Designing a minibinder against a YqeY-like protein

Our target is a YqeY-like protein from Leptospiraceae, or possibly one domain of it. The site is an almost entirely helical surface, where lysines and arginines lie beside acidic residues and a few nonpolar side chains.

Here is the target sequence: MSLQRRINDDLKEAMKAKKEPHLSTLRLLKSDIQYELTKTGAKELADDQVVSVIKKAYARRLDAIQMYQKAGRNDLLAQEEGEASVLKEYLPPELPESEIIATIDQIFAELQPTAKDIGKVMGRVMAAFKGKSIDGTKVSAIVKSRLS

We start from this 75-residue minibinder: SAEEAKKRLFEEIRRDGGPGEAVYYFRFYAAVLPSAAEKLAVLREVRQEVAKRGDDPESQELFDWYEQKVKEAAR

The predicted pose of the binder on its target:
Amino acid sequence: MSLQRRINDDLKEAMKAKKEPHLSTLRLLKSDIQYELTKTGAKELADDQVVSVIKKAYARRLDAIQMYQKAGRNDLLAQEEGEASVLKEYLPPELPESEIIATIDQIFAELQPTAKDIGKVMGRVMAAFKGKSIDGTKVSAIVKSRLS
Amino acid sequence: SAEEAKKRLFEEIRRDGGPGEAVYYFRFYAAVLPSAAEKLAVLREVRQEVAKRGDDPESQELFDWYEQKVKEAAR
Repeated sequence: MSLQRRINDDLKEAMKAKKEPHLSTLRLLKSDIQYELTKTGAKELADDQVVSVIKKAYARRLDAIQMYQKAGRNDLLAQEEGEASVLKEYLPPELPESEIIATIDQIFAELQPTAKDIGKVMGRVMAAFKGKSIDGTKVSAIVKSRLS
Repeated sequence: SAEEAKKRLFEEIRRDGGPGEAVYYFRFYAAVLPSAAEKLAVLREVRQEVAKRGDDPESQELFDWYEQKVKEAAR
């Protein structure tokens, strides 16, 4: 079953159950998937295209969480956290930190970089993790730590 | 300012274009509006802006649903 169909089915169940935060999250997501279909003329999005839409929506919730934390808006924070959790259910599992560290250490052993090489290192690291679900903040922190 | 925040909202909507994205950006702006009437007025402007890029039944259903959600939250 495609990811798009799974999302549509889950929305139908959330509508029947009036289940938040799933209903609100999935309704907005389905509308954006449909918009992508209309833009491209496709009958159905491939799973990687659907993941791209979800990642964009997820990143926005993470940004909102930071903003509401700074503003002290705990009433709005809980909503964004719940919606982020729903979106994450459809993303590939994040690579464990140990695997991230191992990959970065291998690149560092290969390149033996200095602080001047941060752009080169980040390029190689991003290529190594292309198409994988990773915590980009964690990756950046590890790389910067290794270069100091 | 509220005028500047509204301008930013519509700049984002025009750039990205998706109906779900538009409702999501509206949510940030709506959080500072004091009344359901003001929220609904701006939401309808957002709906009109999204419709300029293509009007499909899914987008219509999304906005119908969200307008009702705003009305219900008004107590």

All the structures and outcomes here are computed rather than measured, so they may be mistaken.

The binder leans mainly on two helices. Helix 2 runs from the target's Y35 and D32, past R60, to the acidic pair E80 and E83. Helix 4 covers the target's stretch from E20 to Q34. Both chains have an arginine numbered 27, so watch whose is whose. Each trial begins from the best design so far.

We begin with G17→Y, in the loop before helix 2, and R27→I, within that helix. This variant is predicted to perform far worse than the starting design. The binder's G17 only grazes the target's Y35, but its R27 forms salt bridges with the target's E80 and E83, which isoleucine cannot do. Tyrosine may also strain the loop. The variant cannot be placed reliably on the target, and we cannot divide the blame.

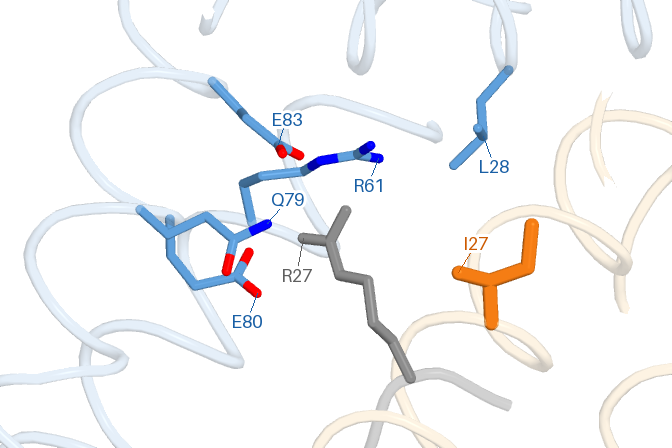
R27→I, laid onto the earlier design's pose, with the old side chain gray, the new one orange, and target residues including R61, E80 and E83 blue. Throughout, dashed lines are the polar contacts of just the one model drawn; the text counts only contacts that most of the models share.

With R27→H alone, the binder is expected to bind less readily. Its salt bridges to the target's E80 and E83 give way to a hydrogen bond with Q79. Histidine is shorter and mostly uncharged, so it is probably a poor substitute beside an acidic patch.

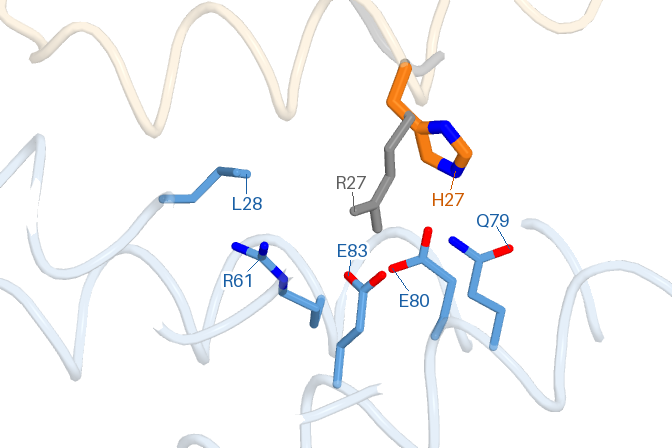
R27→H beside the target's Q79, E80 and E83.

Next comes E58→D, in helix 4, giving a binder predicted to be neither clearly stronger nor weaker. Glutamate lies against the target's K30, S31 and Q34 and pairs with the charge of K30. The shorter aspartate keeps only Q34, while the backbone hydrogen bond from the binder's G20 moves from the target's D32 to S31. The contacts do not explain why these losses cost so little. We keep the starting design.

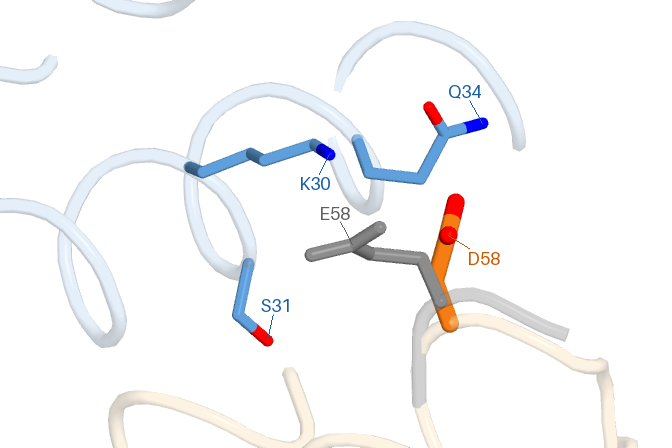
E58→D with the target's K30, S31 and Q34.

The W65→V variant, also in helix 4, is expected to bind less avidly than the best design so far. Tryptophan spans the target's S24 and R27, whereas valine reaches only R27. The binder's Y66 picks up the target's L28, but its K69 loses a salt bridge to the target's E20. The broad ring may help seat this end of the helix.

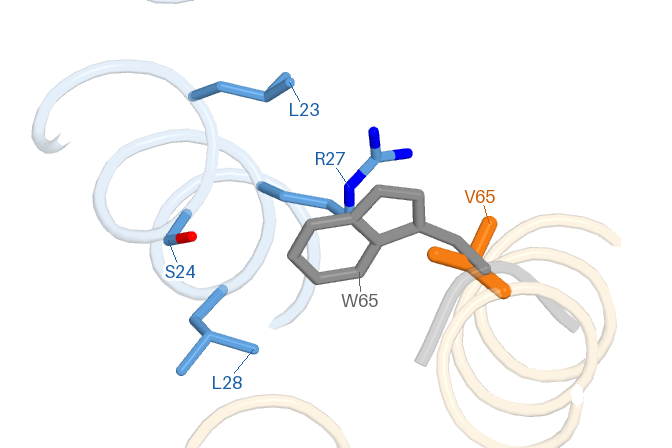
W65→V near the target's S24, R27 and L28.

At the same position, W65→D is predicted to perform worse than the best design so far. Aspartate rests against the target's R27 and adds a salt bridge to it, but contact with the target's S24 and E20 again disappears. A complementary charge apparently cannot replace the ring's surface.

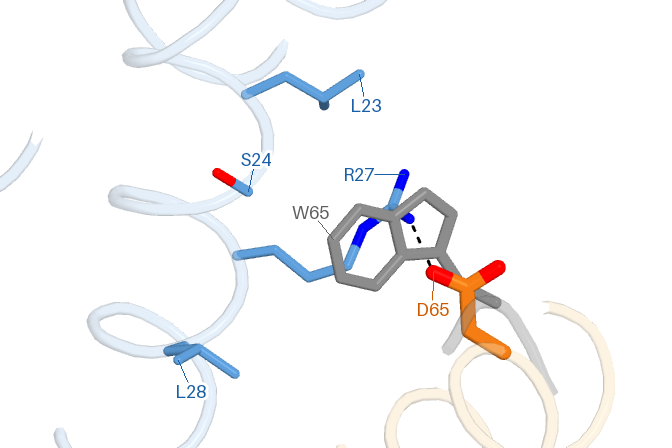
W65→D near the target's S24, R27 and L28.

Now take G18→R and P19→S, where the loop enters helix 2. The modelled binder binds far less readily. Originally the glycine brushes the target's D32 and Y35, and the proline sits against S31 and Y35. The variant has no dependable bound position. Glycine's flexibility and proline's rigidity may both shape this turn, but the trial does not separate them.

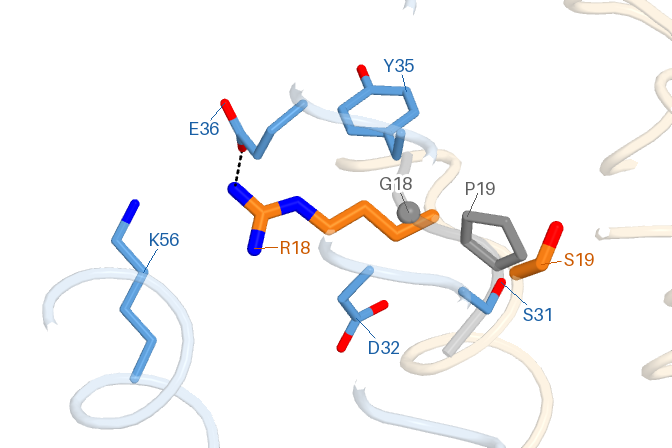
G18→R and P19→S with the target's S31, D32 and Y35.

R27→E reverses a charge on the binder's helix 2, and the result is predicted to be the weaker binder. Where arginine pairs with the target's E80 and E83, glutamate puts a negative charge near E83. Repulsion and the missing salt bridges are plausible causes, and helix 4 also loses contacts with the target's L28 and E20.

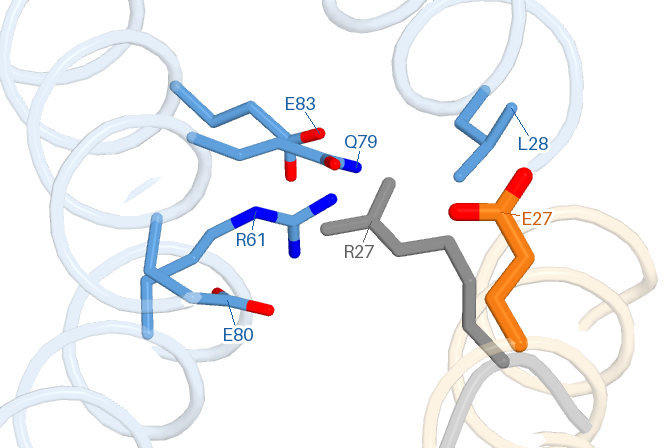
R27→E beside the target's R61, E80 and E83.

The variant combining F28→L in helix 2 with L62→S in helix 4 is expected to bind about as well as the best design so far. Phenylalanine touches the target's A64, M67 and Y68, and leucine gives up M67. Serine hardly reaches the target's R27 and L28, where the binder's L62 rests. New contacts, including the binder's A31 against the target's L76, may compensate. Neither change is carried forward.

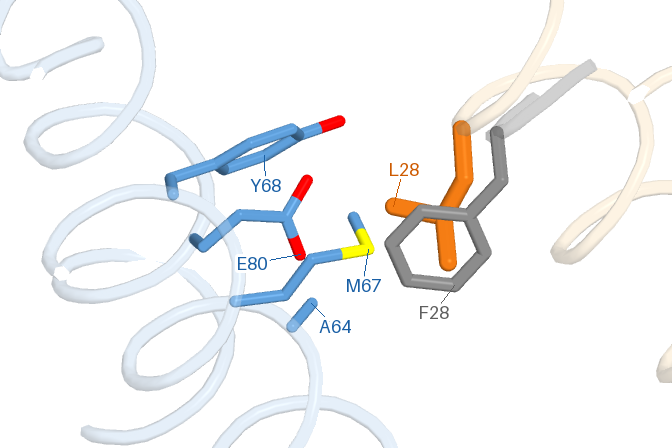
F28→L with the target's A64, M67 and Y68.

Y25→R, in helix 2, is predicted to perform better than the best design so far. Tyrosine lies against the target's R60 and hydrogen bonds to it, while arginine merely brings another positive charge close by. We would ordinarily expect a penalty, so the contacts do not explain the gain. We carry R25 forward.

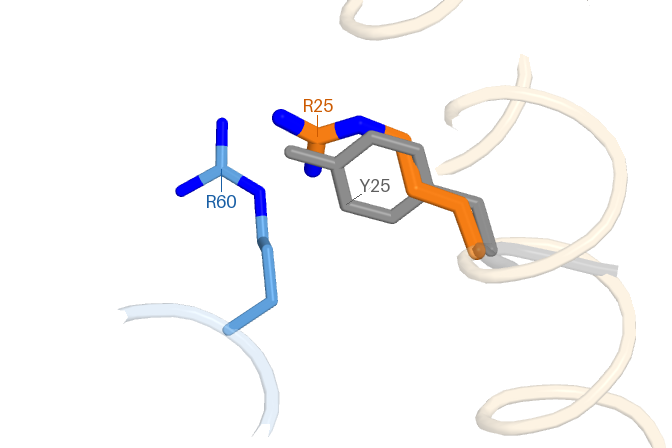
Y25→R beside the target's R60.

Add F28→Q, a turn further along, and the binder is expected to bind more readily. Glutamine only skims the target's A64, M67 and Y68, where phenylalanine makes firm contact. Perhaps a polar side chain suits this edge of the interface, though the contacts offer no clear reason. Q28 stays, alongside R25.

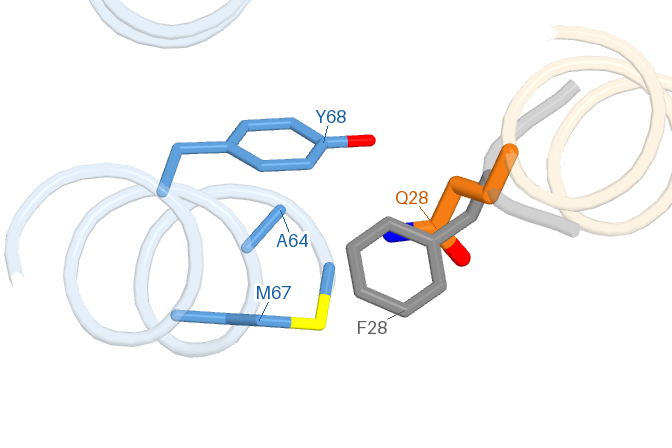
F28→Q with the target's A64, M67 and Y68.

From that design comes Y24→R, in helix 2, and it is computed to be the weaker binder. Tyrosine nestles among the target's L28, R60, R61 and E80, hydrogen bonding to E80 and to the backbone of R60. Arginine still touches R60 and R61, but loses those bonds and brings its charge near R61. A neutral ring with a polar tip seems better suited here.

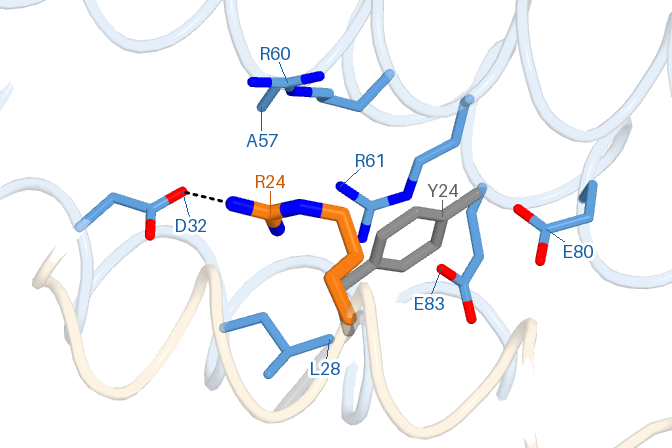
Y24→R among the target's L28, R60, R61 and E80.

The variant with R27→L in helix 2 is expected to bind far less avidly than the best design so far. The salt bridges to the target's E80 and E83 vanish, and leucine finds no lasting contact. The binder's Y24 also loses its hydrogen bond to the target's R60 backbone. This single change strengthens the inference that the acidic patch needs a positive partner.

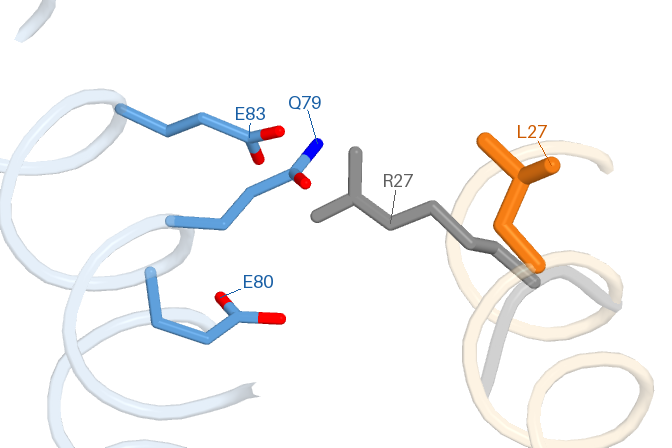
R27→L beside the target's Q79, E80 and E83.

Now R25→L in helix 2 comes together with E58→D in helix 4. The pair is predicted to perform better than the best design so far. Leucine replaces a like charge near the target's R60 with nonpolar contact, and the binder's E12 gains a salt bridge to R60. Aspartate retains the glutamate's links to the target's K30 and Q34, hydrogen bonds to S31, and engages the target's R27 through a salt bridge and a backbone hydrogen bond. E58→D alone makes little difference in the starting design, but the background has changed, so neither change can take sole credit. We keep both.

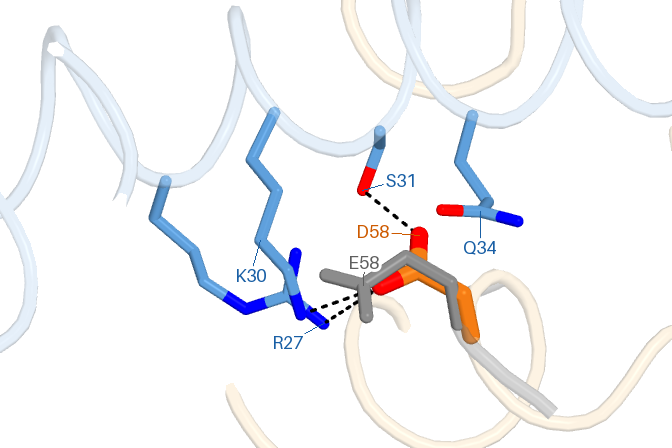
E58→D with the target's R27, K30, S31 and Q34.

With G18→E in the loop and L25→E in helix 2, the binder is predicted to bind far less readily. Where glycine makes only light contact, E18 presses on the target's Y35 and approaches the acidic D32 and E36. The binder's E25 scarcely reaches the target's R60, which leucine lies against, and its D58 lets go of the target's R27. Repulsion and lost packing could both contribute.

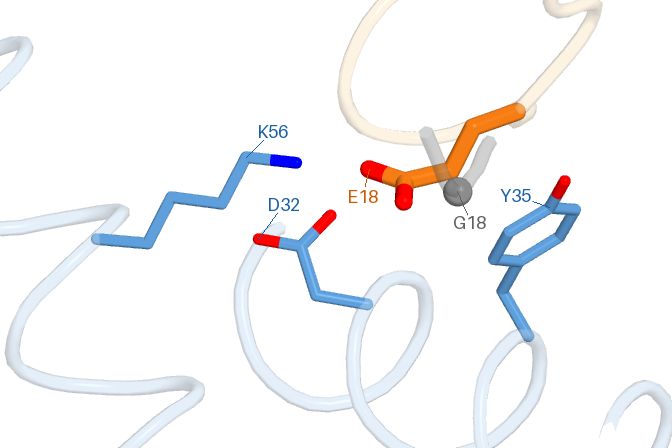
G18→E near the target's D32, Y35 and K56.

W65→M, built into helix 4 of the best design so far, gives the weaker predicted binder. Methionine keeps the target's R27 but misses S24, as valine and aspartate do. Despite new contact with the target's L28, the binder's D58 loses its salt bridges. Even a long nonpolar chain seems unable to stand in for the ring.

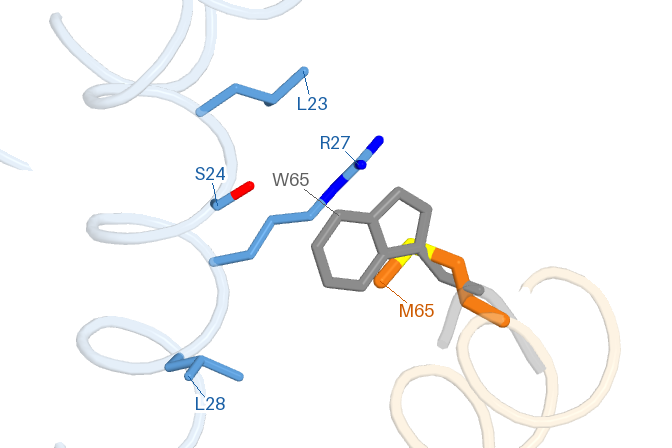
W65→M near the target's S24, R27 and L28.

The E21→D variant, early in helix 2, is expected to bind about as well as the best design so far. Both acids make a backbone hydrogen bond to the target's D32 and a salt bridge to R60. Aspartate trades packing against the target's K56 for a salt bridge and avoids the charge of D32. Either acid appears to serve, and E21 stays.

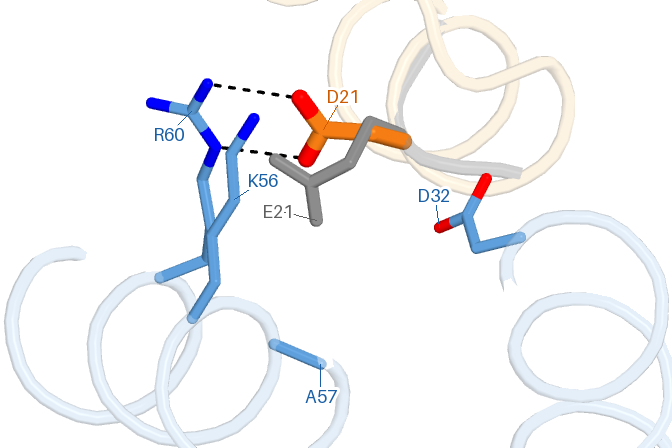
E21→D with the target's D32, K56 and R60.

L62→A, in helix 4, is predicted to perform far worse than the best design so far. Leucine rests on the target's R27, while alanine just grazes S31. The binder's D58 loses its bonds to the target's R27 and S31, although its E61 gains a salt bridge to that arginine. Since L62→S is tolerated earlier, alongside F28→L and with E58 present, leucine may matter chiefly in supporting the network around D58.

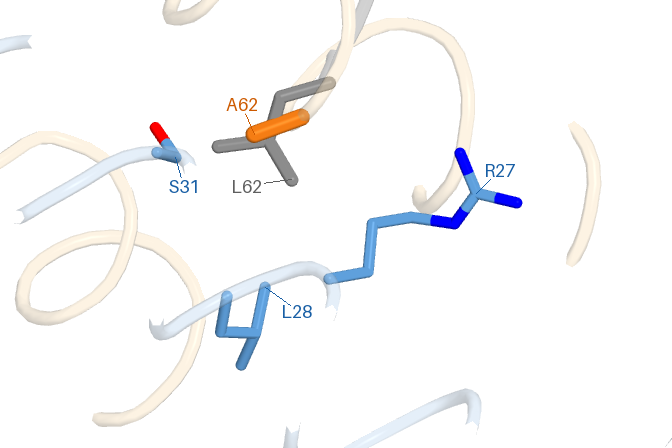
L62→A with the target's R27, L28 and S31.

The best design overall therefore carries Y25→L, F28→Q and E58→D. It is predicted to bind far better than the starting design, and its interface is modelled with confidence.

Here is its sequence: SAEEAKKRLFEEIRRDGGPGEAVYLFRQYAAVLPSAAEKLAVLREVRQEVAKRGDDPDSQELFDWYEQKVKEAAR

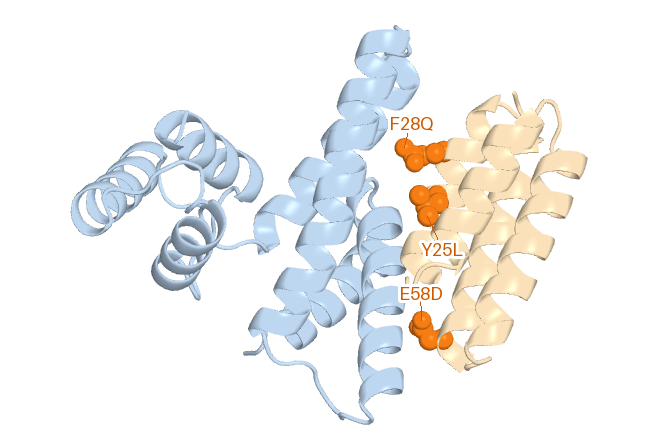
The final complex, with the target pale blue, the binder pale orange, and the side chains from Y25→L, F28→Q and E58→D as orange spheres.

So what does this target want? On the binder's helix 2, the predictions favor arginine at 27 facing the target's E80 and E83, and tyrosine at 24 linking the target's R60 and E80. Either acid serves at binder position 21, and glutamine is preferred to phenylalanine at 28. On helix 4, they favor tryptophan's broad ring at 65 and, with aspartate at 58, leucine at 62, all gathered around the target's R27. That aspartate is favored in combination with leucine at binder position 25.

The predictions argue against removing the binder's positive charge at 27, putting arginine at 24, or shrinking its side chain at 65. They also suggest leaving its G17, G18 and P19 alone, though that turn is only ever altered in paired changes.